A phenylalanine in a loop between helices marks the site that a nanobody (VHH) is modelled to cover on Tai4, a type VI secretion system amidase immunity protein from Enterobacterales. All structures and mutation effects described here come from computation, and none has been measured in the laboratory.

Target sequence: MKIRLLILMLLITSQSWGRQQTPREQAKQMAEAACLFQYEVINSRFTLGFPEEKAIQTSTIILTNYLEKNKKIAGDKFLSSIQRNIISQLRELEVNKEAVQQLKSPPLDFKDKFLSSCNGMKTEQLEAMHVFD

Starting binder: EVQLVESGGGLVQPGGSLTLSCAASGSTIKDDLMAWYRQAPGKKRELVAGIFLDDDTFYADSVKGRFTISRDNAKNSVYLQMNSLRAEDTAVYYCAVYDLYGPDFAHWGQGTLVTVSS

A model of the two together, with the target as the first chain:
């Protein structure tokens, strides 16, 4: 399976993040946090083989450290939303045997391609929500 | 910067026991997530056990009840006690450390071979 198709499948299961209005700069920061978290959960769960609860716990620590080191702020409601959404995404992904098998040994450029595609799509999603309010 | 050296592998009969050790140097491991992985011939590396910074542990289903991971912060070491060994436990065992607060996410040891055979 091509890496672009795998990344697209992972992003198609995404739901809209947040319902609050977000300026462009906040939308980009929120997208980066959500995409980092999603990548780290997928990597911990399927590449590193951690149980679901441990993958989420590990990825939450990584996200928190990223936000602190970069002096970025994400609201508690936003963080809770991405945590709830990831559980549903993991369970839908786990029934896709081809995707799971590929995620056990992903291509070397998977992280960079995932984050690049995810950041673009989620920034546009968060900005679009702002426009329709 | 962190170096991990596994030891304690060897040949053991089915039903036997073996203790693997992982000595860390270059940094203390008390604030890290530590894990054991194994890779059998012709198979992908798989998680065996992990231990969190608060000493909470987790195991692969195939080893639950037989293997125990533990940490000794005074010796800067992690252990894997393997009991009731089976032929399918034959693999190269690797220790890994995840520094969740640093720039590097994982460091691996060189591995130690465990062979379970009659």
């Amino acid at each position: 399976m091509k890496i672009r198709l795998l990344i697209l499948m992972l992003l198609i299961t995404s739901q809209s993040w947040g319902r609050q209005q977000t300026p462009r700069e906040q939308a980009k920061q929120m997208a980066e946090a959500a995409c980092l978290f999603q990548y780290e959960v997928i990597n911990s769960r399927f590449t590193l083989g951690f149980p679901e609860e441990k993958a989420i716990q590990t990825s939450t620590i990584i996200l928190t450290n990223y936000l602190e080191k970069n002096k970025k702020i994400a609201g508690d409601k936003f963080l809770s939303s991405i945590q709830r959404n990831i559980i549903s995404q993991l369970r839908e992904l786990e029934v896709n045997k081809e995707a799971v098998q590929q995620l056990k040994s992903p291509p070397l450029d998977f992280k960079d391609k995932f984050l690049s595609s995810c950041n673009g799509m989620k920034t546009e999603q968060l900005e679009a929500m702002h426009v329709f309010d | 910067e962190v170096q991990l050296v596994e030891s304690g592998g060897g040949l053991v009969q089915p039903g036997g026991s073996l203790t693997l050790s992982c000595a860390a140097s270059g940094s203390t491991i008390k604030d890290d997530l530590m894990a054991w992985y194994r890779q059998a011939p012709g198979k992908k590396r798989e998680l065996v056990a992990g231990i969190f910074l608060d000493d909470d542990t987790f195991y692969a289903d195939s080893v639950k009840g037989r293997f125990t991971i533990s940490r000794d912060n005074a010796k800067n070491s992690v252990y894997l006690q393997m009991n009731s060994l089976r032929a399918e436990d034959t693999a190269v065992y690797y220790c890994a450390v995840y520094d969740l607060y640093g720039p590097d996410f994982a460091h691996w040891g060189q591995g130690t071979l465990v062979t379970v055979s009659s």

Numbering is sequential along each chain and follows no antibody scheme. At the start, binder L33, Y37, L47, F58 and Y98 gather around that phenylalanine, target F50, and nearby L48. CDR2 also meets target K54 and Q57, while CDR3 reaches target E40, I61, I62 and N65. Each variant is compared with its parent sequence, the best design up to that point.

The first variant, L100→S/Y101→L, alters neighbouring CDR3 residues. L100 rests against target I61 and I62 and hydrogen-bonds through its backbone to target N65, which Y101 also touches. The pair is predicted to be very harmful, and the binder can no longer be placed reliably. Serine offers the isoleucines little nonpolar surface, but the effects of the two mutations cannot be separated.

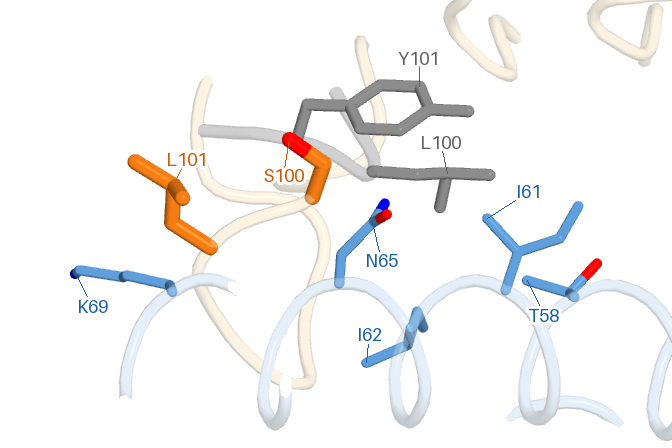
L100→S/Y101→L near target I61, I62, N65 and K69, with old side chains in gray, new ones in orange and target residues in blue. In every panel, a dashed line is a polar contact in that particular model; the text goes by what most predictions agree on, which may be fewer bonds.

F58→K/G102→Y replaces a CDR2 ring that lies against target F50, P51 and K54, along with a CDR3 glycine that grazes target K69. This variant is expected to be a much weaker binder and has no dependable docked model. Lysine might be repelled by target K54, although either mutation could be responsible.

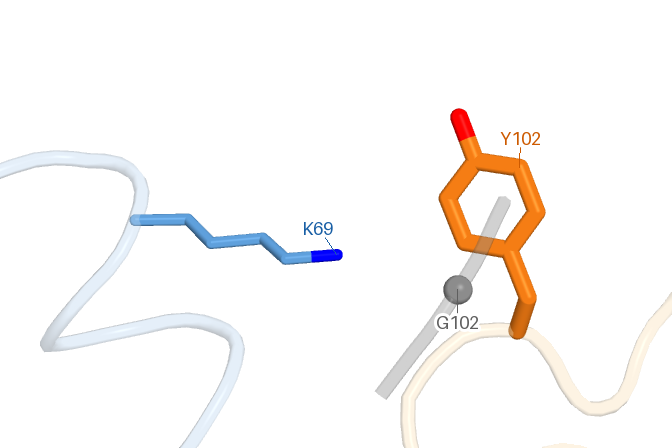
G102→Y beside target K69, with the variant overlaid on the parent's pose.

L100→D changes only the leucine that covers target I61 and I62. It is predicted to impair binding severely, leaving the binder's position uncertain. A carboxylate is costly to remove from water, and the isoleucines probably offer nothing in return.

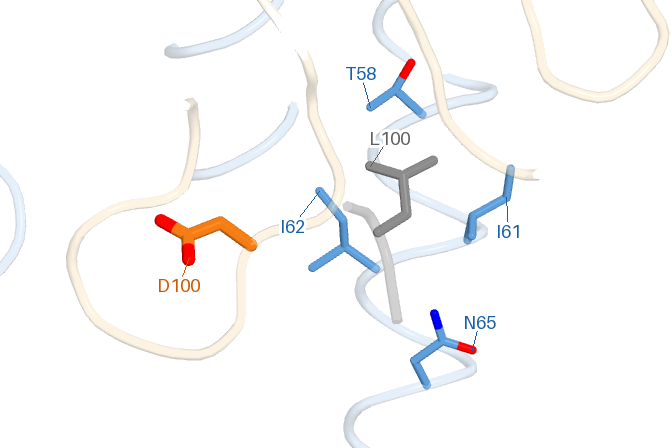
L100→D overlaid on the parent's pose, among target T58, I61, I62 and N65.

In CDR1, L33→W enlarges a leucine that touches target F50. The mutation is predicted to diminish binding sharply, and no convincing complex emerges. Since binder L47, F58 and Y98 also surround that phenylalanine, there may be too little room for an indole.

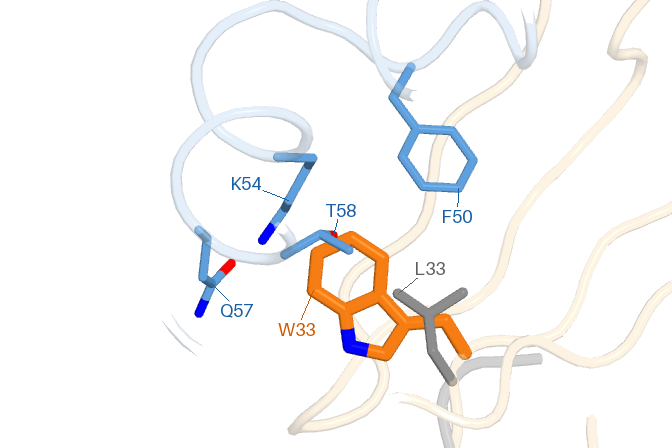
L33→W with target F50, K54, Q57 and T58.

L100→N puts a neutral amide in place of the leucine on target I61 and I62. It is predicted to be very harmful, with no reliable arrangement of the two chains. Asparagine is close to leucine in size and uncharged, so the loss of nonpolar contact is a likelier common explanation at this position than charge alone.

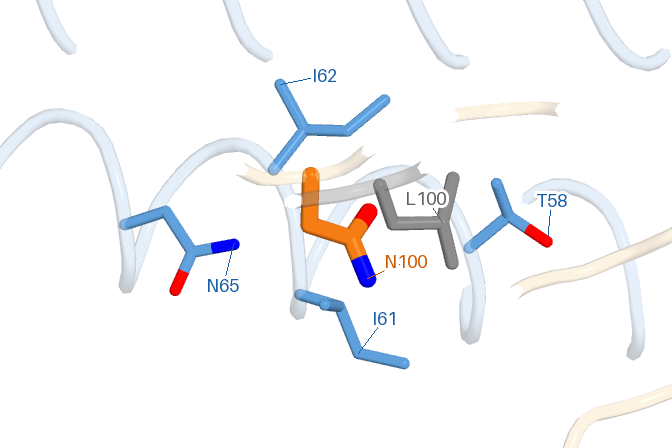
L100→N facing target T58, I61, I62 and N65.

F58→Q exchanges the ring against target F50, P51 and K54 for a flexible polar chain. The variant is expected to be a far weaker binder, and its contacts cannot be assigned with confidence. Aromatic rings pack well against both phenylalanine and proline, a fit that glutamine presumably cannot reproduce.

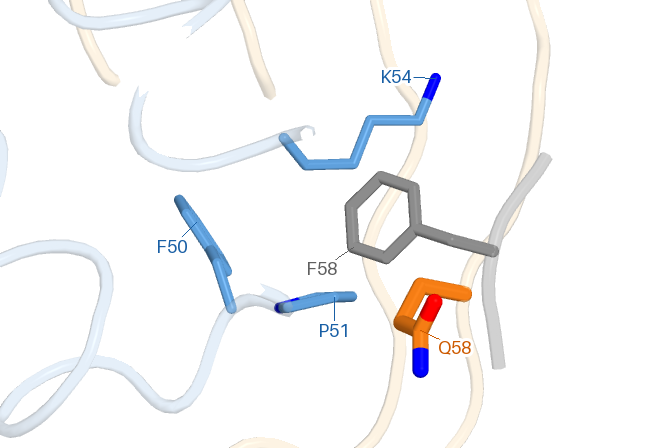
F58→Q beside target F50, P51 and K54.

F52→R alters the other CDR2 phenylalanine, which lies along target K54 and Q57. It is predicted to impair binding greatly, and the model gives no settled orientation. The ring probably covers the hydrocarbon stems of these polar residues, whereas arginine would bring a positive charge close to the lysine.

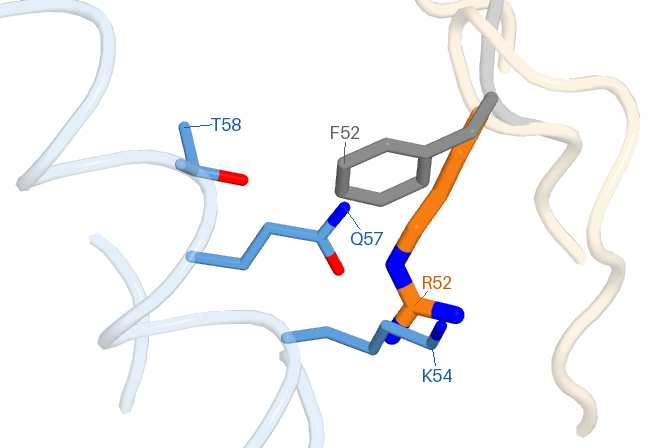
F52→R overlaid on the parent's pose, near target K54, Q57 and T58.

F58→D places an acid where the ring meets target F50, P51 and K54. The mutation is predicted to be harmful, though less drastically than glutamine, and the docking is again uncertain. Attraction to target K54 might offset a little of the lost packing, but no modelled contact confirms this.

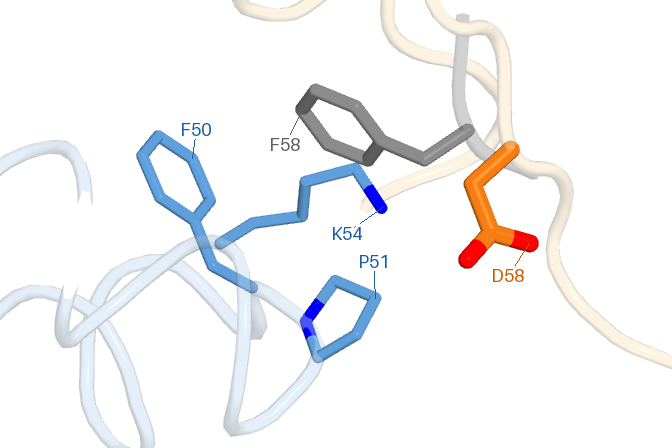
F58→D with target F50, P51 and K54.

F52→N substitutes a small amide for the ring along target K54 and Q57. It is predicted to diminish binding steeply and yields no trustworthy interface. Because a neutral residue fares as poorly as a positive one, removal of the ring itself seems to matter.

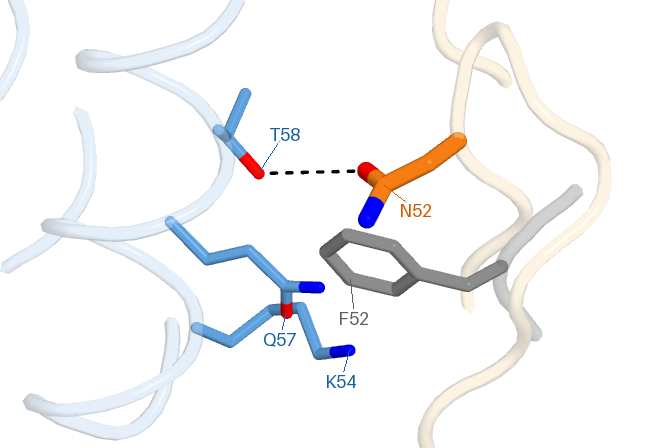
F52→N next to target K54, Q57 and T58.

F52→L/L100→I keeps both positions hydrophobic, the first facing target K54 and Q57 and the second target I61 and I62. The variant is expected to be a much weaker binder, without a well-defined binding mode. Shape therefore appears to count at one or both positions: leucine lacks a flat face, and isoleucine branches closer to the backbone.

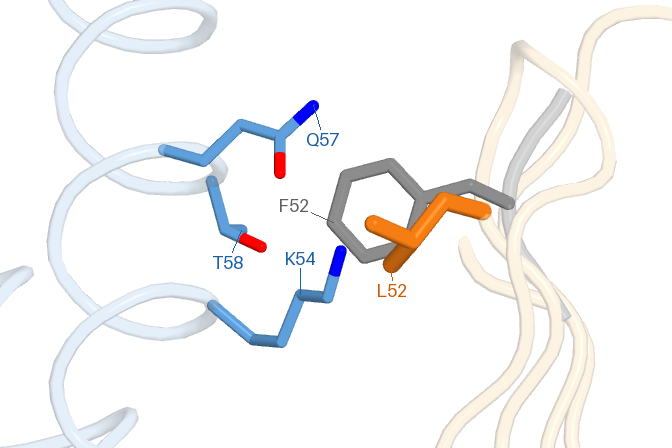
F52→L overlaid on the parent's pose, with target K54, Q57 and T58.

F52→D/D56→Y swaps the places of an aromatic ring and an acid in CDR2, where F52 touches target K54 and Q57 and D56 forms a salt bridge with that lysine. The pair is predicted to be highly harmful, and the complex is poorly defined. The two chemistries are apparently not interchangeable, though the cost of each mutation is unknown.

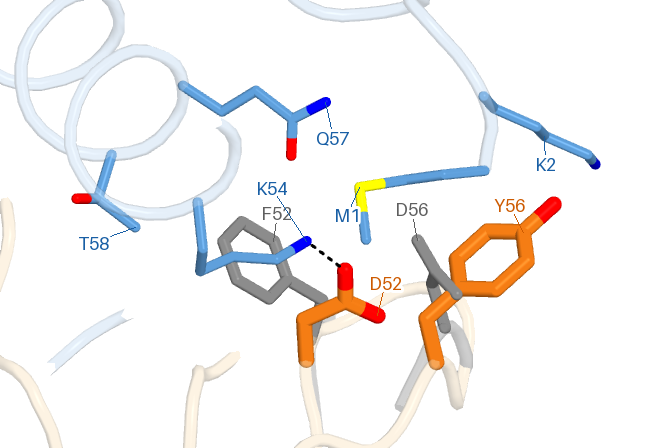
F52→D/D56→Y around target K54, Q57 and T58.

Y101→R replaces the CDR3 tyrosine that leans on target N65. It is predicted to improve binding, and this variant becomes the parent sequence. The arginine makes only glancing contact with target N65 and K69, so the contacts do not explain the gain.

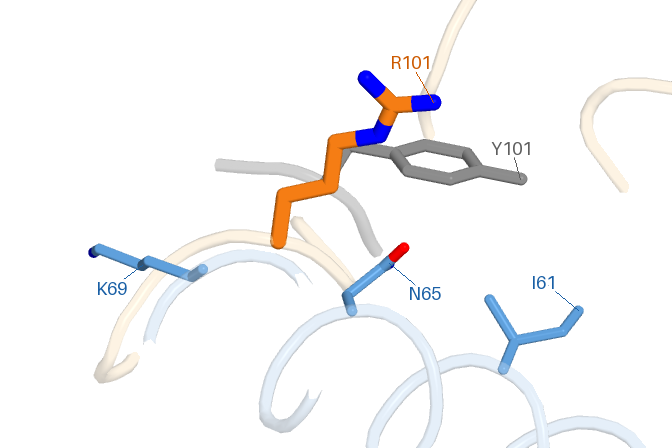
Y101→R near target I61, N65 and K69.

On this background, D56→H removes the acid paired with target K54. The mutation is predicted to impair binding severely. Histidine only brushes the lysine, and binder F52 loses its own contact with it. The salt bridge may thus both attract the lysine and hold it where the ring can pack against it.

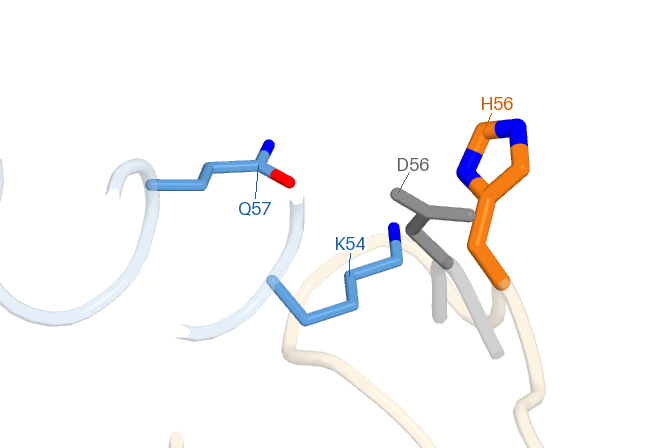
D56→H beside target K54 and Q57.

G102→Y now appears alone, at a glycine with no persistent target contact in the parent sequence. It is predicted to boost binding and is carried forward with R101. The tyrosine merely skims target K69, but binder P103 gains contact with target I62 while binder Y98 loses contact with target F50. The benefit may come from a shift in CDR3 once the flexible glycine is gone. This also casts suspicion on F58→K in the earlier pair, although the background differs.

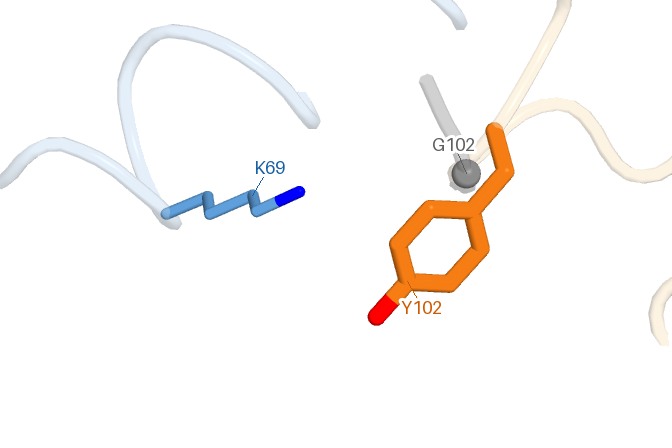
G102→Y next to target K69.

L100→D/R101→S changes the leucine, which now lies on target T58, I61 and I62, and the arginine that lightly touches target N65 and K69. The variant is expected to be a far weaker binder and cannot be docked with confidence. The outcome matches that of L100→D alone and says little about serine.

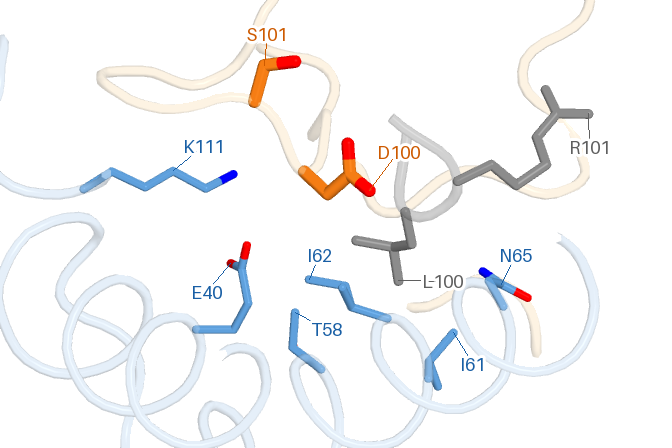
L100→D/R101→S overlaid on the parent's pose, with target E40, T58, I61, I62, N65 and K111.

F52→E/Y98→N replaces two aromatic residues. In the parent sequence, F52 spans target K54, Q57, T58 and I61, while Y98 in CDR3 hydrogen-bonds to target E40 and sits against target L48 and I62. The pair is predicted to diminish binding greatly, and no reliable complex results. Other polar replacements of F52 suggest that glutamate could suffice for the loss, leaving the role of Y98 unresolved.

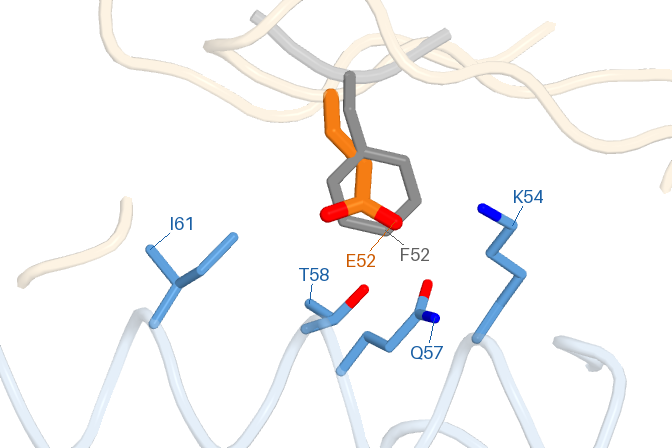
F52→E among target K54, Q57, T58 and I61.

L53→P/R101→Y introduces proline at a CDR2 position with no lasting target contact and restores tyrosine where arginine grazes target N65 and K69. The pair is predicted to be helpful, and both mutations are kept. P53 stays clear of the target, while Y101 lies against N65 and K69 and hydrogen-bonds to that lysine through its backbone. Binder Y102 settles against the same lysine, and binder D56 and Y98 gain hydrogen bonds to target Q57 and N43, respectively, although L100 loses contact with target T58. Proline may stiffen CDR2, or tyrosine may suit position 101 better once Y102 is present, but neither mutation can be credited alone.

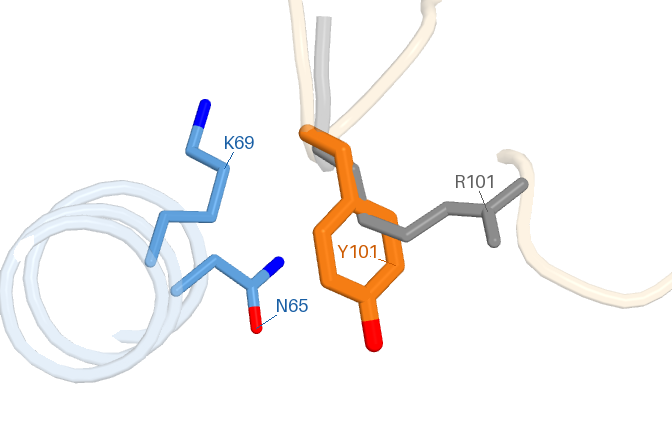
R101→Y with target N65 and K69.

This last variant is the best overall and is expected to be a much stronger binder than the start, with a confidently modelled interface. Because position 101 has returned to tyrosine, the net change is L53→P/G102→Y.

Final binder: EVQLVESGGGLVQPGGSLTLSCAASGSTIKDDLMAWYRQAPGKKRELVAGIFPDDDTFYADSVKGRFTISRDNAKNSVYLQMNSLRAEDTAVYYCAVYDLYYPDFAHWGQGTLVTVSS

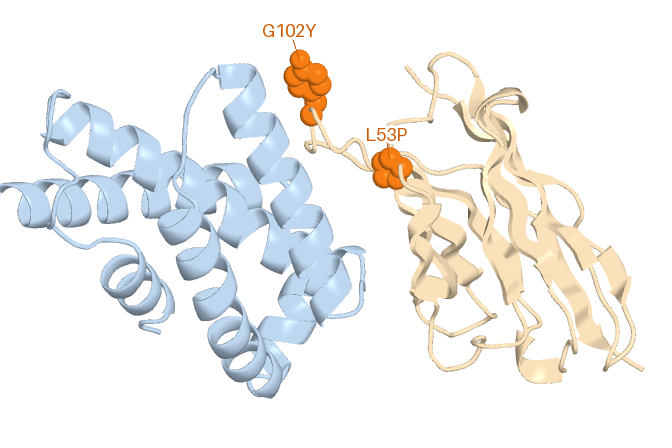
The final complex, with the target in pale blue, the binder in pale orange and the side chains from L53→P/G102→Y as orange spheres.

The predictions favor a binder that fits closely around target L48, F50 and P51 and continues along the adjoining helical surface. On the binder, this means phenylalanine at 58 against the loop, phenylalanine at 52 along target K54 and Q57, aspartate at 56 to pair with that lysine, and leucine at 100 over target I61 and I62. Leucine is preferred to tryptophan at 33. Binder Y37, L47 and Y98 complete this surface in the model, though none is tested alone.

The neighbouring stretch of CDR3 is more adaptable. Position 101 accepts arginine or tyrosine, and the favored combination has tyrosines at 101 and 102 against target K69, together with proline at 53 in CDR2. In that model, binder P103 rests on target E40 and I62 and its backbone hydrogen-bonds to target K111, which also forms a salt bridge with binder D104. The predictions argue against polar or charged residues at binder positions 52, 58 and 100, a bulky ring at 33 and loss of the acid at 56. Even conservative hydrophobic replacements at 52 and 100 are disfavored when made together.